# Antibody Fv design against an Activator of Hsp90 ATPase homologue 1/2-like protein

The target was the Activator of Hsp90 ATPase homologue 1/2-like C-terminal domain-containing protein from a Gemmatimonadales bacterium.

Target sequence: MKGPPGVHPTVQAIEKTVELSAPPERVWRALTDPEELAAWFPDHAEVDLRPGGNGSWAWDKHGKFAVRFEIVDPPLHLAWRWSHDPKIPVDVGVTTRVEFTLTPRHDGGTTLRLEETGFTTETHYTQNVSGWDHELRELVGFLARKS

Starting heavy chain (HC) and light chain (LC), each numbered sequentially: VH: QVQLQQSGAELVKPGASVKLSCKASGYDITKKFLYWVKQRPGQGLEWIGEILAHDDHKNFNEKFKSKATLTVDKSSSTAYMQLSSLTSEDSAVYYCTRGLRMGYWGQGTLVTVSA VL: DIQMTQSPASLSVSVGETVTITCRASENIRYLLAWYQQKQGKSPQLLVYAADFLEDGVPSRFSGSGSGTQYSLKINSLQSEDFGSYYCQHRLVAPLTFGGGTKLEIK

Every structure and binding effect described here was predicted by computation, and none was measured.

## Tyrosine in place of HC Phe33

Tyrosine in place of Phe33, in CDR-H1, was predicted to be detrimental to binding. Phenylalanine had packed against target Phe142 and Lys146, whereas tyrosine kept only Phe142. HC His57 gained a hydrogen bond to the backbone of target Arg145, but LC Arg91 came close to that residue's like charge. The added hydroxyl may have disturbed a close fit, and the starting design remained the running best.

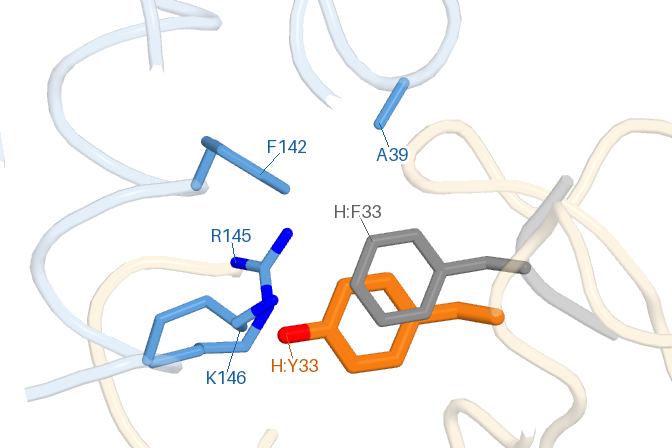
Tyrosine in place of HC Phe33 near target Phe142, Arg145 and Lys146, with the old side chain gray, the new one orange and target residues blue. Dashes in these pictures mark polar contacts in a single prediction; a bond that most other predictions lack is treated as absent in the text.

## Histidine in place of HC Arg98

With histidine in place of Arg98, in CDR-H3, predicted binding trailed far behind that of the running best. The arginine had made no steady target contact, yet the mutant could not be docked with confidence. Contacts did not explain this, though an arginine at the base of the loop may support its shape. Arg98 stayed.

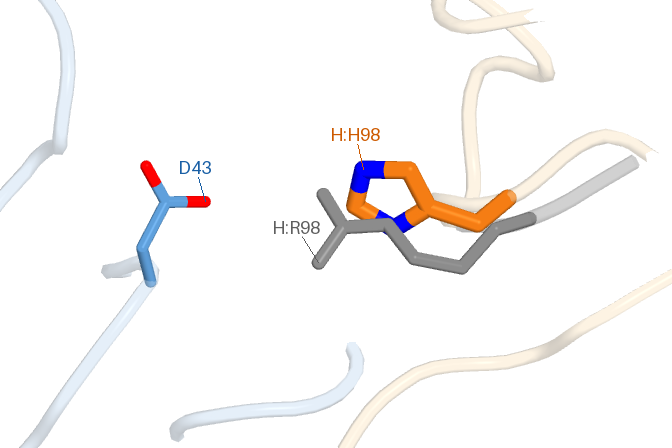
Histidine in place of HC Arg98, shown with target Asp43.

## Isoleucine in place of HC Leu100

With isoleucine in place of Leu100, in CDR-H3, the binder was expected to bind more tightly. Leucine had rested against target Trp40 and Glu138, while isoleucine rested against Trp40 and Phe142. Moving the branch point probably suited the hydrophobic side chain better to this aromatic pair. The mutant became the running best.

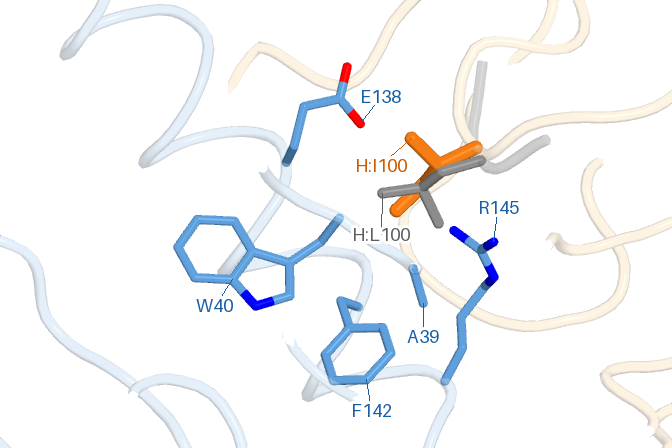
Isoleucine in place of HC Leu100, with target Trp40, Glu138 and Phe142.

## Isoleucine in place of LC Arg30

Isoleucine in place of Arg30, in CDR-L1, left a much weaker predicted binder. Arginine had hydrogen-bonded to the backbone of target Glu19 and lain against target Val140. Isoleucine, shorter and unable to donate that bond, only grazed Val140. LC Leu32 also lost target Val140, and LC Ala50 lost its packing against target Arg137, suggesting that the arginine helped seat its neighbours. The mutation was dropped.

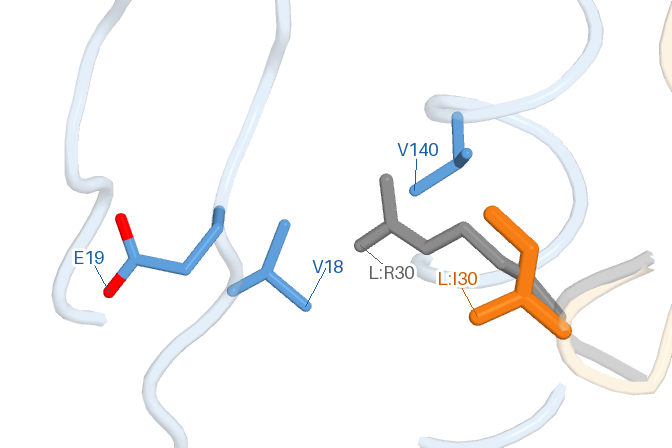
Isoleucine in place of LC Arg30, with target Val18, Glu19 and Val140.

## Asparagine in place of HC Phe33 and isoleucine in place of LC Tyr49

Far weaker binding was computed for asparagine in place of HC Phe33 together with isoleucine in place of the framework residue LC Tyr49. In the running best, the two rings had packed against target Phe142 and His134 respectively; without them, no reliable complex emerged. Losing aromatic surface was a plausible cause, but neither mutation could be blamed individually. Both were discarded.

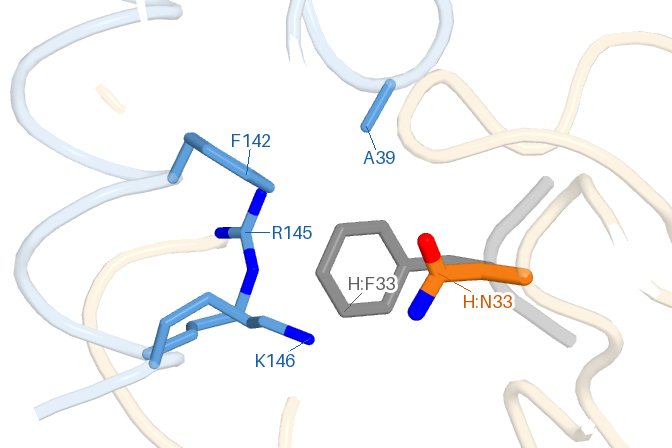
Asparagine in place of HC Phe33, with target Phe142, Arg145 and Lys146.

## Phenylalanine in place of LC Tyr49 and tyrosine in place of LC Leu92

The mutant with phenylalanine in place of Tyr49 and tyrosine in place of Leu92 showed improved predicted binding. Phe49 preserved the contact with target His134. In CDR-L3, Leu92 had only brushed target Val140, Gly141, Ala144 and Arg145, whereas Tyr92 settled against Val140 and Ala144. HC Ile100 also picked up target Glu138. A broad ring plausibly covered the small helical side chains better, although the two mutations were not separated. Both were carried forward.

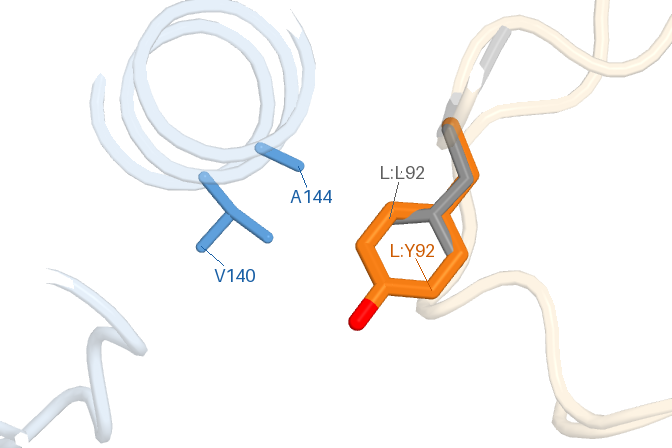
Tyrosine in place of LC Leu92, with target Val140 and Ala144.

## Aspartate in place of HC Lys31

As far as predicted binding went, aspartate in place of Lys31, in CDR-H1, was highly detrimental. Lysine had packed against target Glu35 and formed a salt bridge with it. The mutant had no dependable binding geometry, probably because charge reversal turned attraction into repulsion. Lys31 was retained.

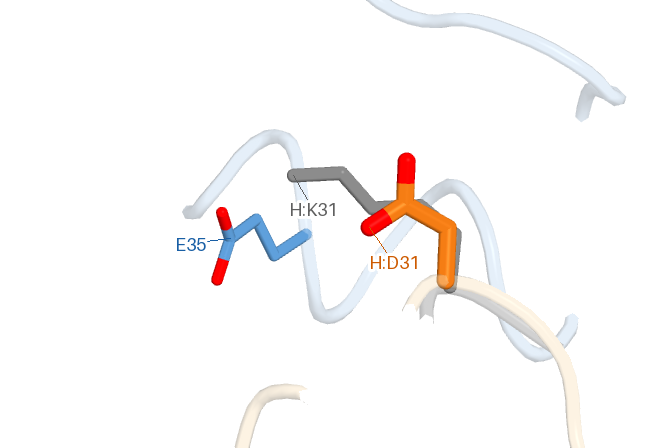
Aspartate in place of HC Lys31, laid onto the earlier design's pose beside target Glu35.

## Lysine in place of LC Arg30 and tryptophan in place of LC Tyr31

With lysine in place of Arg30 and tryptophan in place of Tyr31, both in CDR-L1, modelled binding fell short of the running best. Lysine still lay against target Val140 but missed the backbone bond to target Glu19. Tryptophan packed against target Arg137 as tyrosine had, and HC Ile100 lost target Glu138. The missing bond echoed the isoleucine mutant, though tryptophan may have contributed to the decline. Neither mutation was kept.

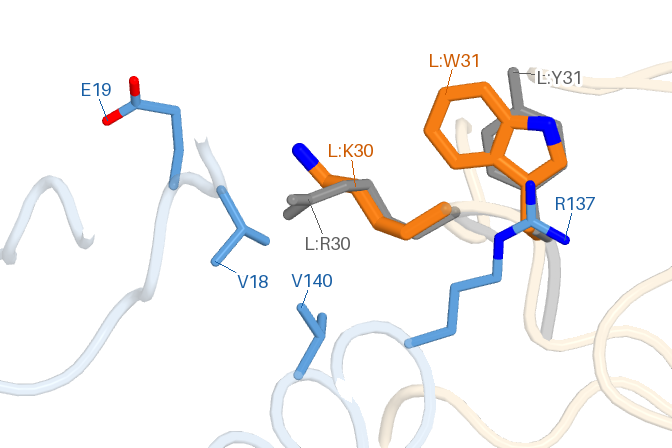
Lysine in place of LC Arg30 and tryptophan in place of LC Tyr31, with target Glu19, Arg137 and Val140.

## Threonine in place of LC Arg91

Threonine in place of Arg91, in CDR-L3, was expected to tighten binding. Arginine had formed a salt bridge with target Glu138, and its backbone had hydrogen-bonded to target Arg145. Threonine made only glancing contact with target Gly141 and Arg145, so the contacts did not account for the gain. Removing a bulky positive group near Arg145 may have outweighed the losses. This mutant became the running best.

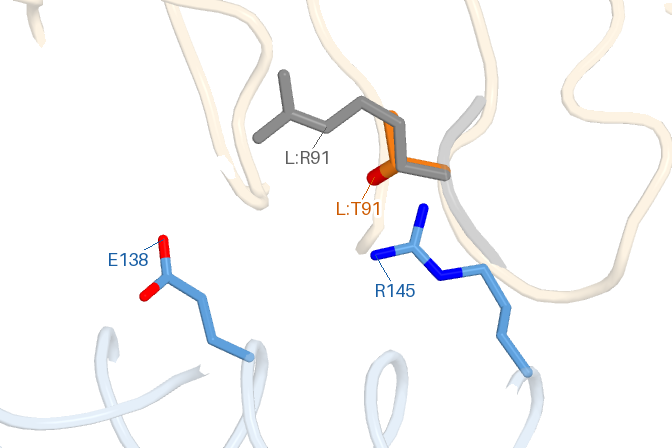
Threonine in place of LC Arg91, with target Glu138 and Arg145.

## Tyrosine in place of LC Leu96

Tyrosine in place of Leu96, in CDR-L3, made the binder much weaker in the prediction. It kept leucine's packing against target Arg145 and added a hydrogen bond, while HC Phe33 and Ile100 also met that arginine. However, HC Asn59 lost its bond to the Arg145 backbone, HC Leu52 lost target Lys146, and HC Ile100 lost target Glu138. The larger ring seemed to rearrange the site at the heavy chain's expense. Leu96 stayed.

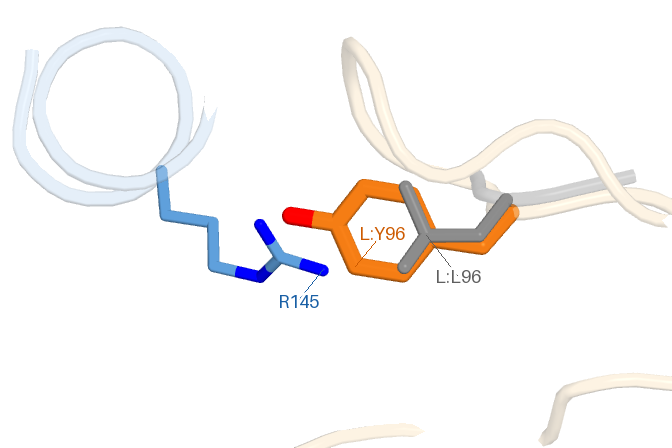
Tyrosine in place of LC Leu96, with target Arg145.

## Lysine in place of LC Phe53

Essentially unaltered binding was computed for lysine in place of Phe53, in CDR-L2. The ring had spanned target Ser130, Asp133 and His134, while lysine reached only His134. LC Phe49 lost target His134 and HC Ile100 lost target Glu138. New hydrogen bonds, from LC Asp52 to target His134 and from HC Lys32 to the backbone of target Asp43, may have compensated. The running best was unchanged.

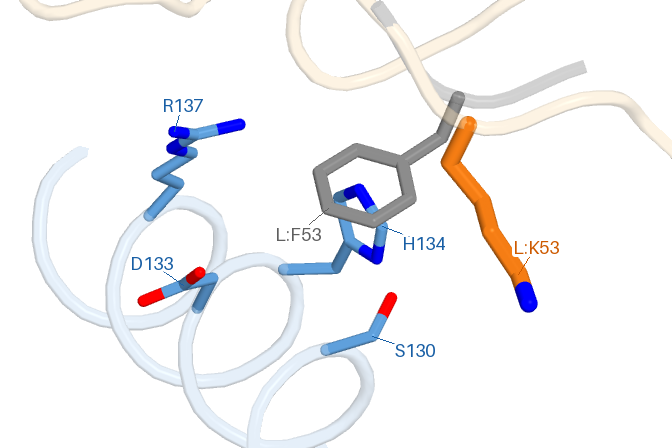
Lysine in place of LC Phe53, with target Ser130, Asp133 and His134.

## Leucine in place of HC Glu50

The mutant with leucine in place of Glu50, in CDR-H2, showed about the same predicted binding. A salt bridge with target Arg145 gave way to packing against it, joined by HC Phe33, while HC Asn59 lost its bond to that arginine's backbone. HC Lys31 gained contact with target Ala38 and a hydrogen bond to target His44. These gains apparently balanced the lost polar contacts. Glu50 was kept.

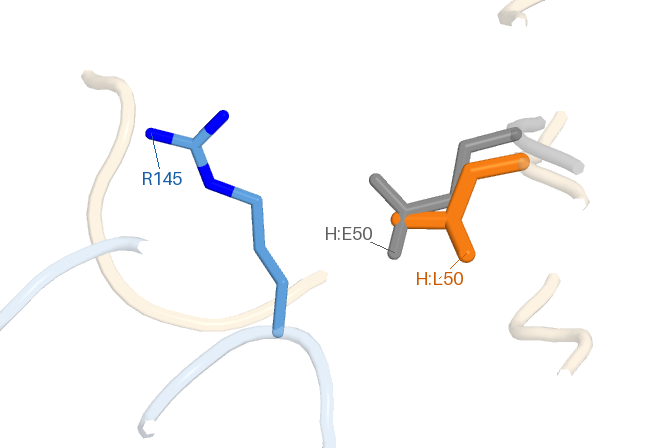
Leucine in place of HC Glu50, with target Arg145.

## Leucine in place of LC Phe53

Leucine in place of Phe53 was predicted to be strongly detrimental. Like lysine, it kept target His134 and gave up Ser130 and Asp133, so that loss alone could not explain the result. Here no new hydrogen bonds appeared, and packing was lost between HC Ile100 and target Trp40 and between LC Ala50 and target Arg137. Lysine's charge may have suited the vicinity of target Asp133 in a way leucine could not. Phe53 remained.

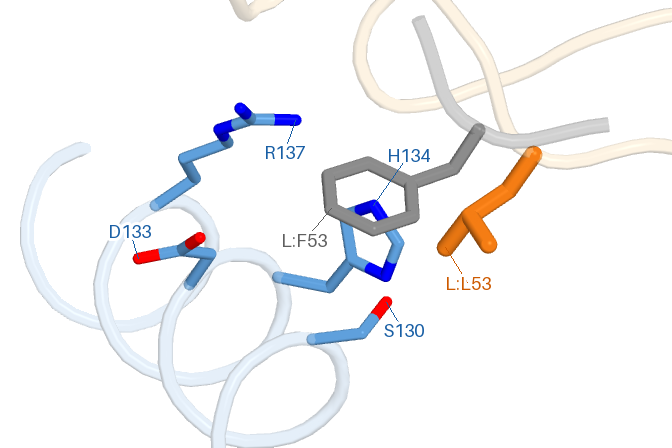
Leucine in place of LC Phe53, with target Ser130, Asp133, His134 and Arg137.

## Phenylalanine in place of LC Leu32

Predicted binding with phenylalanine in place of Leu32, in CDR-L1, lagged far behind the running best. Leucine had fitted against target Arg137 and Val140, but the mutant could not be placed reliably. The ring was probably too bulky so close to the helix, and it was not adopted.

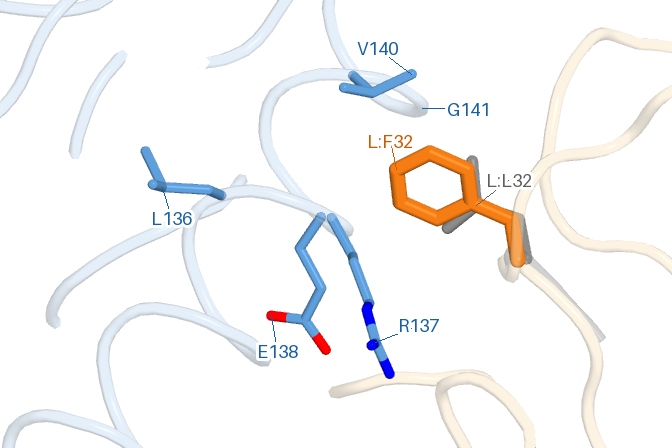
Phenylalanine in place of LC Leu32, laid onto the earlier design's pose near target Arg137, Val140 and Gly141.

## Valine in place of LC Tyr92

With valine in place of Tyr92, the binder was expected to bind far less tightly. Tyrosine had covered target Val140 and Ala144, whereas the mutant yielded no trustworthy complex. Together with leucine's earlier faint contacts, this suggested that smaller aliphatic side chains lacked the reach for this patch. Tyr92 stayed.

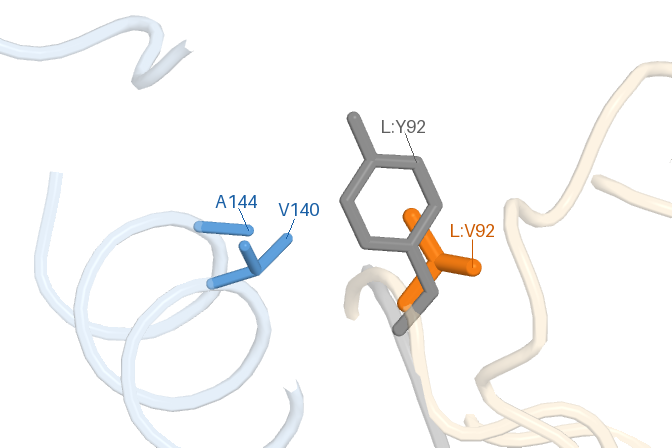
Valine in place of LC Tyr92, laid onto the earlier design's pose beside target Val140 and Ala144.

## Glutamine in place of HC Asn59

Glutamine in place of Asn59, in CDR-H2, left a roughly equally good predicted binder. Both amides hydrogen-bonded to the backbone of target Arg145, so the extra methylene seemed to be tolerated. Asn59 was retained.

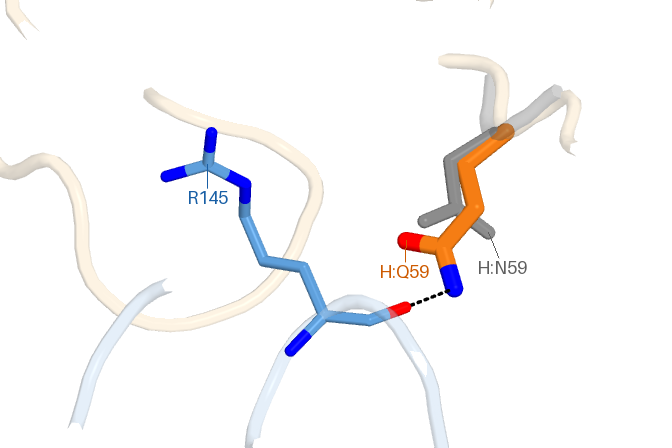
Glutamine in place of HC Asn59, with target Arg145.

## The final design and what the predictions favored

The overall best carried isoleucine in place of HC Leu100, phenylalanine in place of LC Tyr49, threonine in place of LC Arg91 and tyrosine in place of LC Leu92. It was predicted to bind far better than the start, with a confidently modelled interface.

Final sequences: VH: QVQLQQSGAELVKPGASVKLSCKASGYDITKKFLYWVKQRPGQGLEWIGEILAHDDHKNFNEKFKSKATLTVDKSSSTAYMQLSSLTSEDSAVYYCTRGIRMGYWGQGTLVTVSA VL: DIQMTQSPASLSVSVGETVTITCRASENIRYLLAWYQQKQGKSPQLLVFAADFLEDGVPSRFSGSGSGTQYSLKINSLQSEDFGSYYCQHTYVAPLTFGGGTKLEIK

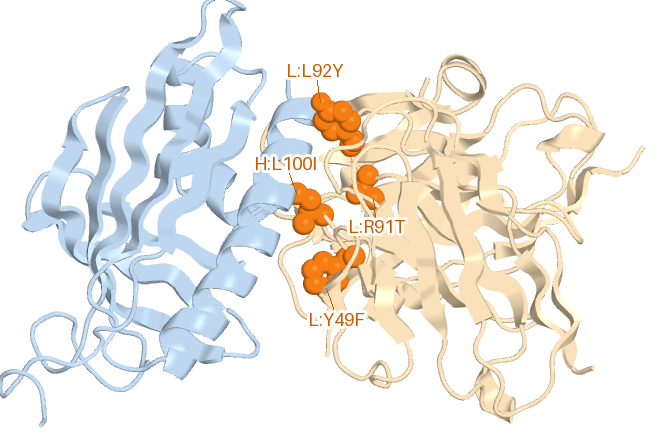
The final complex, with the target pale blue, the binder pale orange and the side chains that differ from the start as orange spheres.

The predictions favored well-fitted hydrophobic cover of the target helix running from Ser130 to Lys146. HC Ile100 suited target Trp40 and Phe142, with HC Phe33 against Phe142 and Lys146. The light chain did best with a large ring at 92 over target Val140 and Ala144, and with leucines at 32 and 96 against target Arg137 and Arg145. LC Phe49 and Phe53 covered target His134, though lysine was tolerated at 53.

Among polar residues, the predictions favored LC Arg30 for the target Glu19 backbone, HC Lys31 near target Glu35, and HC Arg98 despite its lack of steady contacts. Around target Arg145, they preferred threonine to arginine at LC 91 and accepted either amide at HC 59 and glutamate or leucine at HC 50. Salt bridges with the target, from HC Lys32 to Asp43, HC Asp55 to Lys146, LC Asp52 to Arg137 and LC Asp56 to Lys61, were present but untested.

The substitutions to avoid, by these predictions, were aromatic rings at LC 32 and 96, isoleucine at LC 30, leucine at LC 53, valine at LC 92, aspartate at HC 31, tyrosine at HC 33 and histidine at HC 98.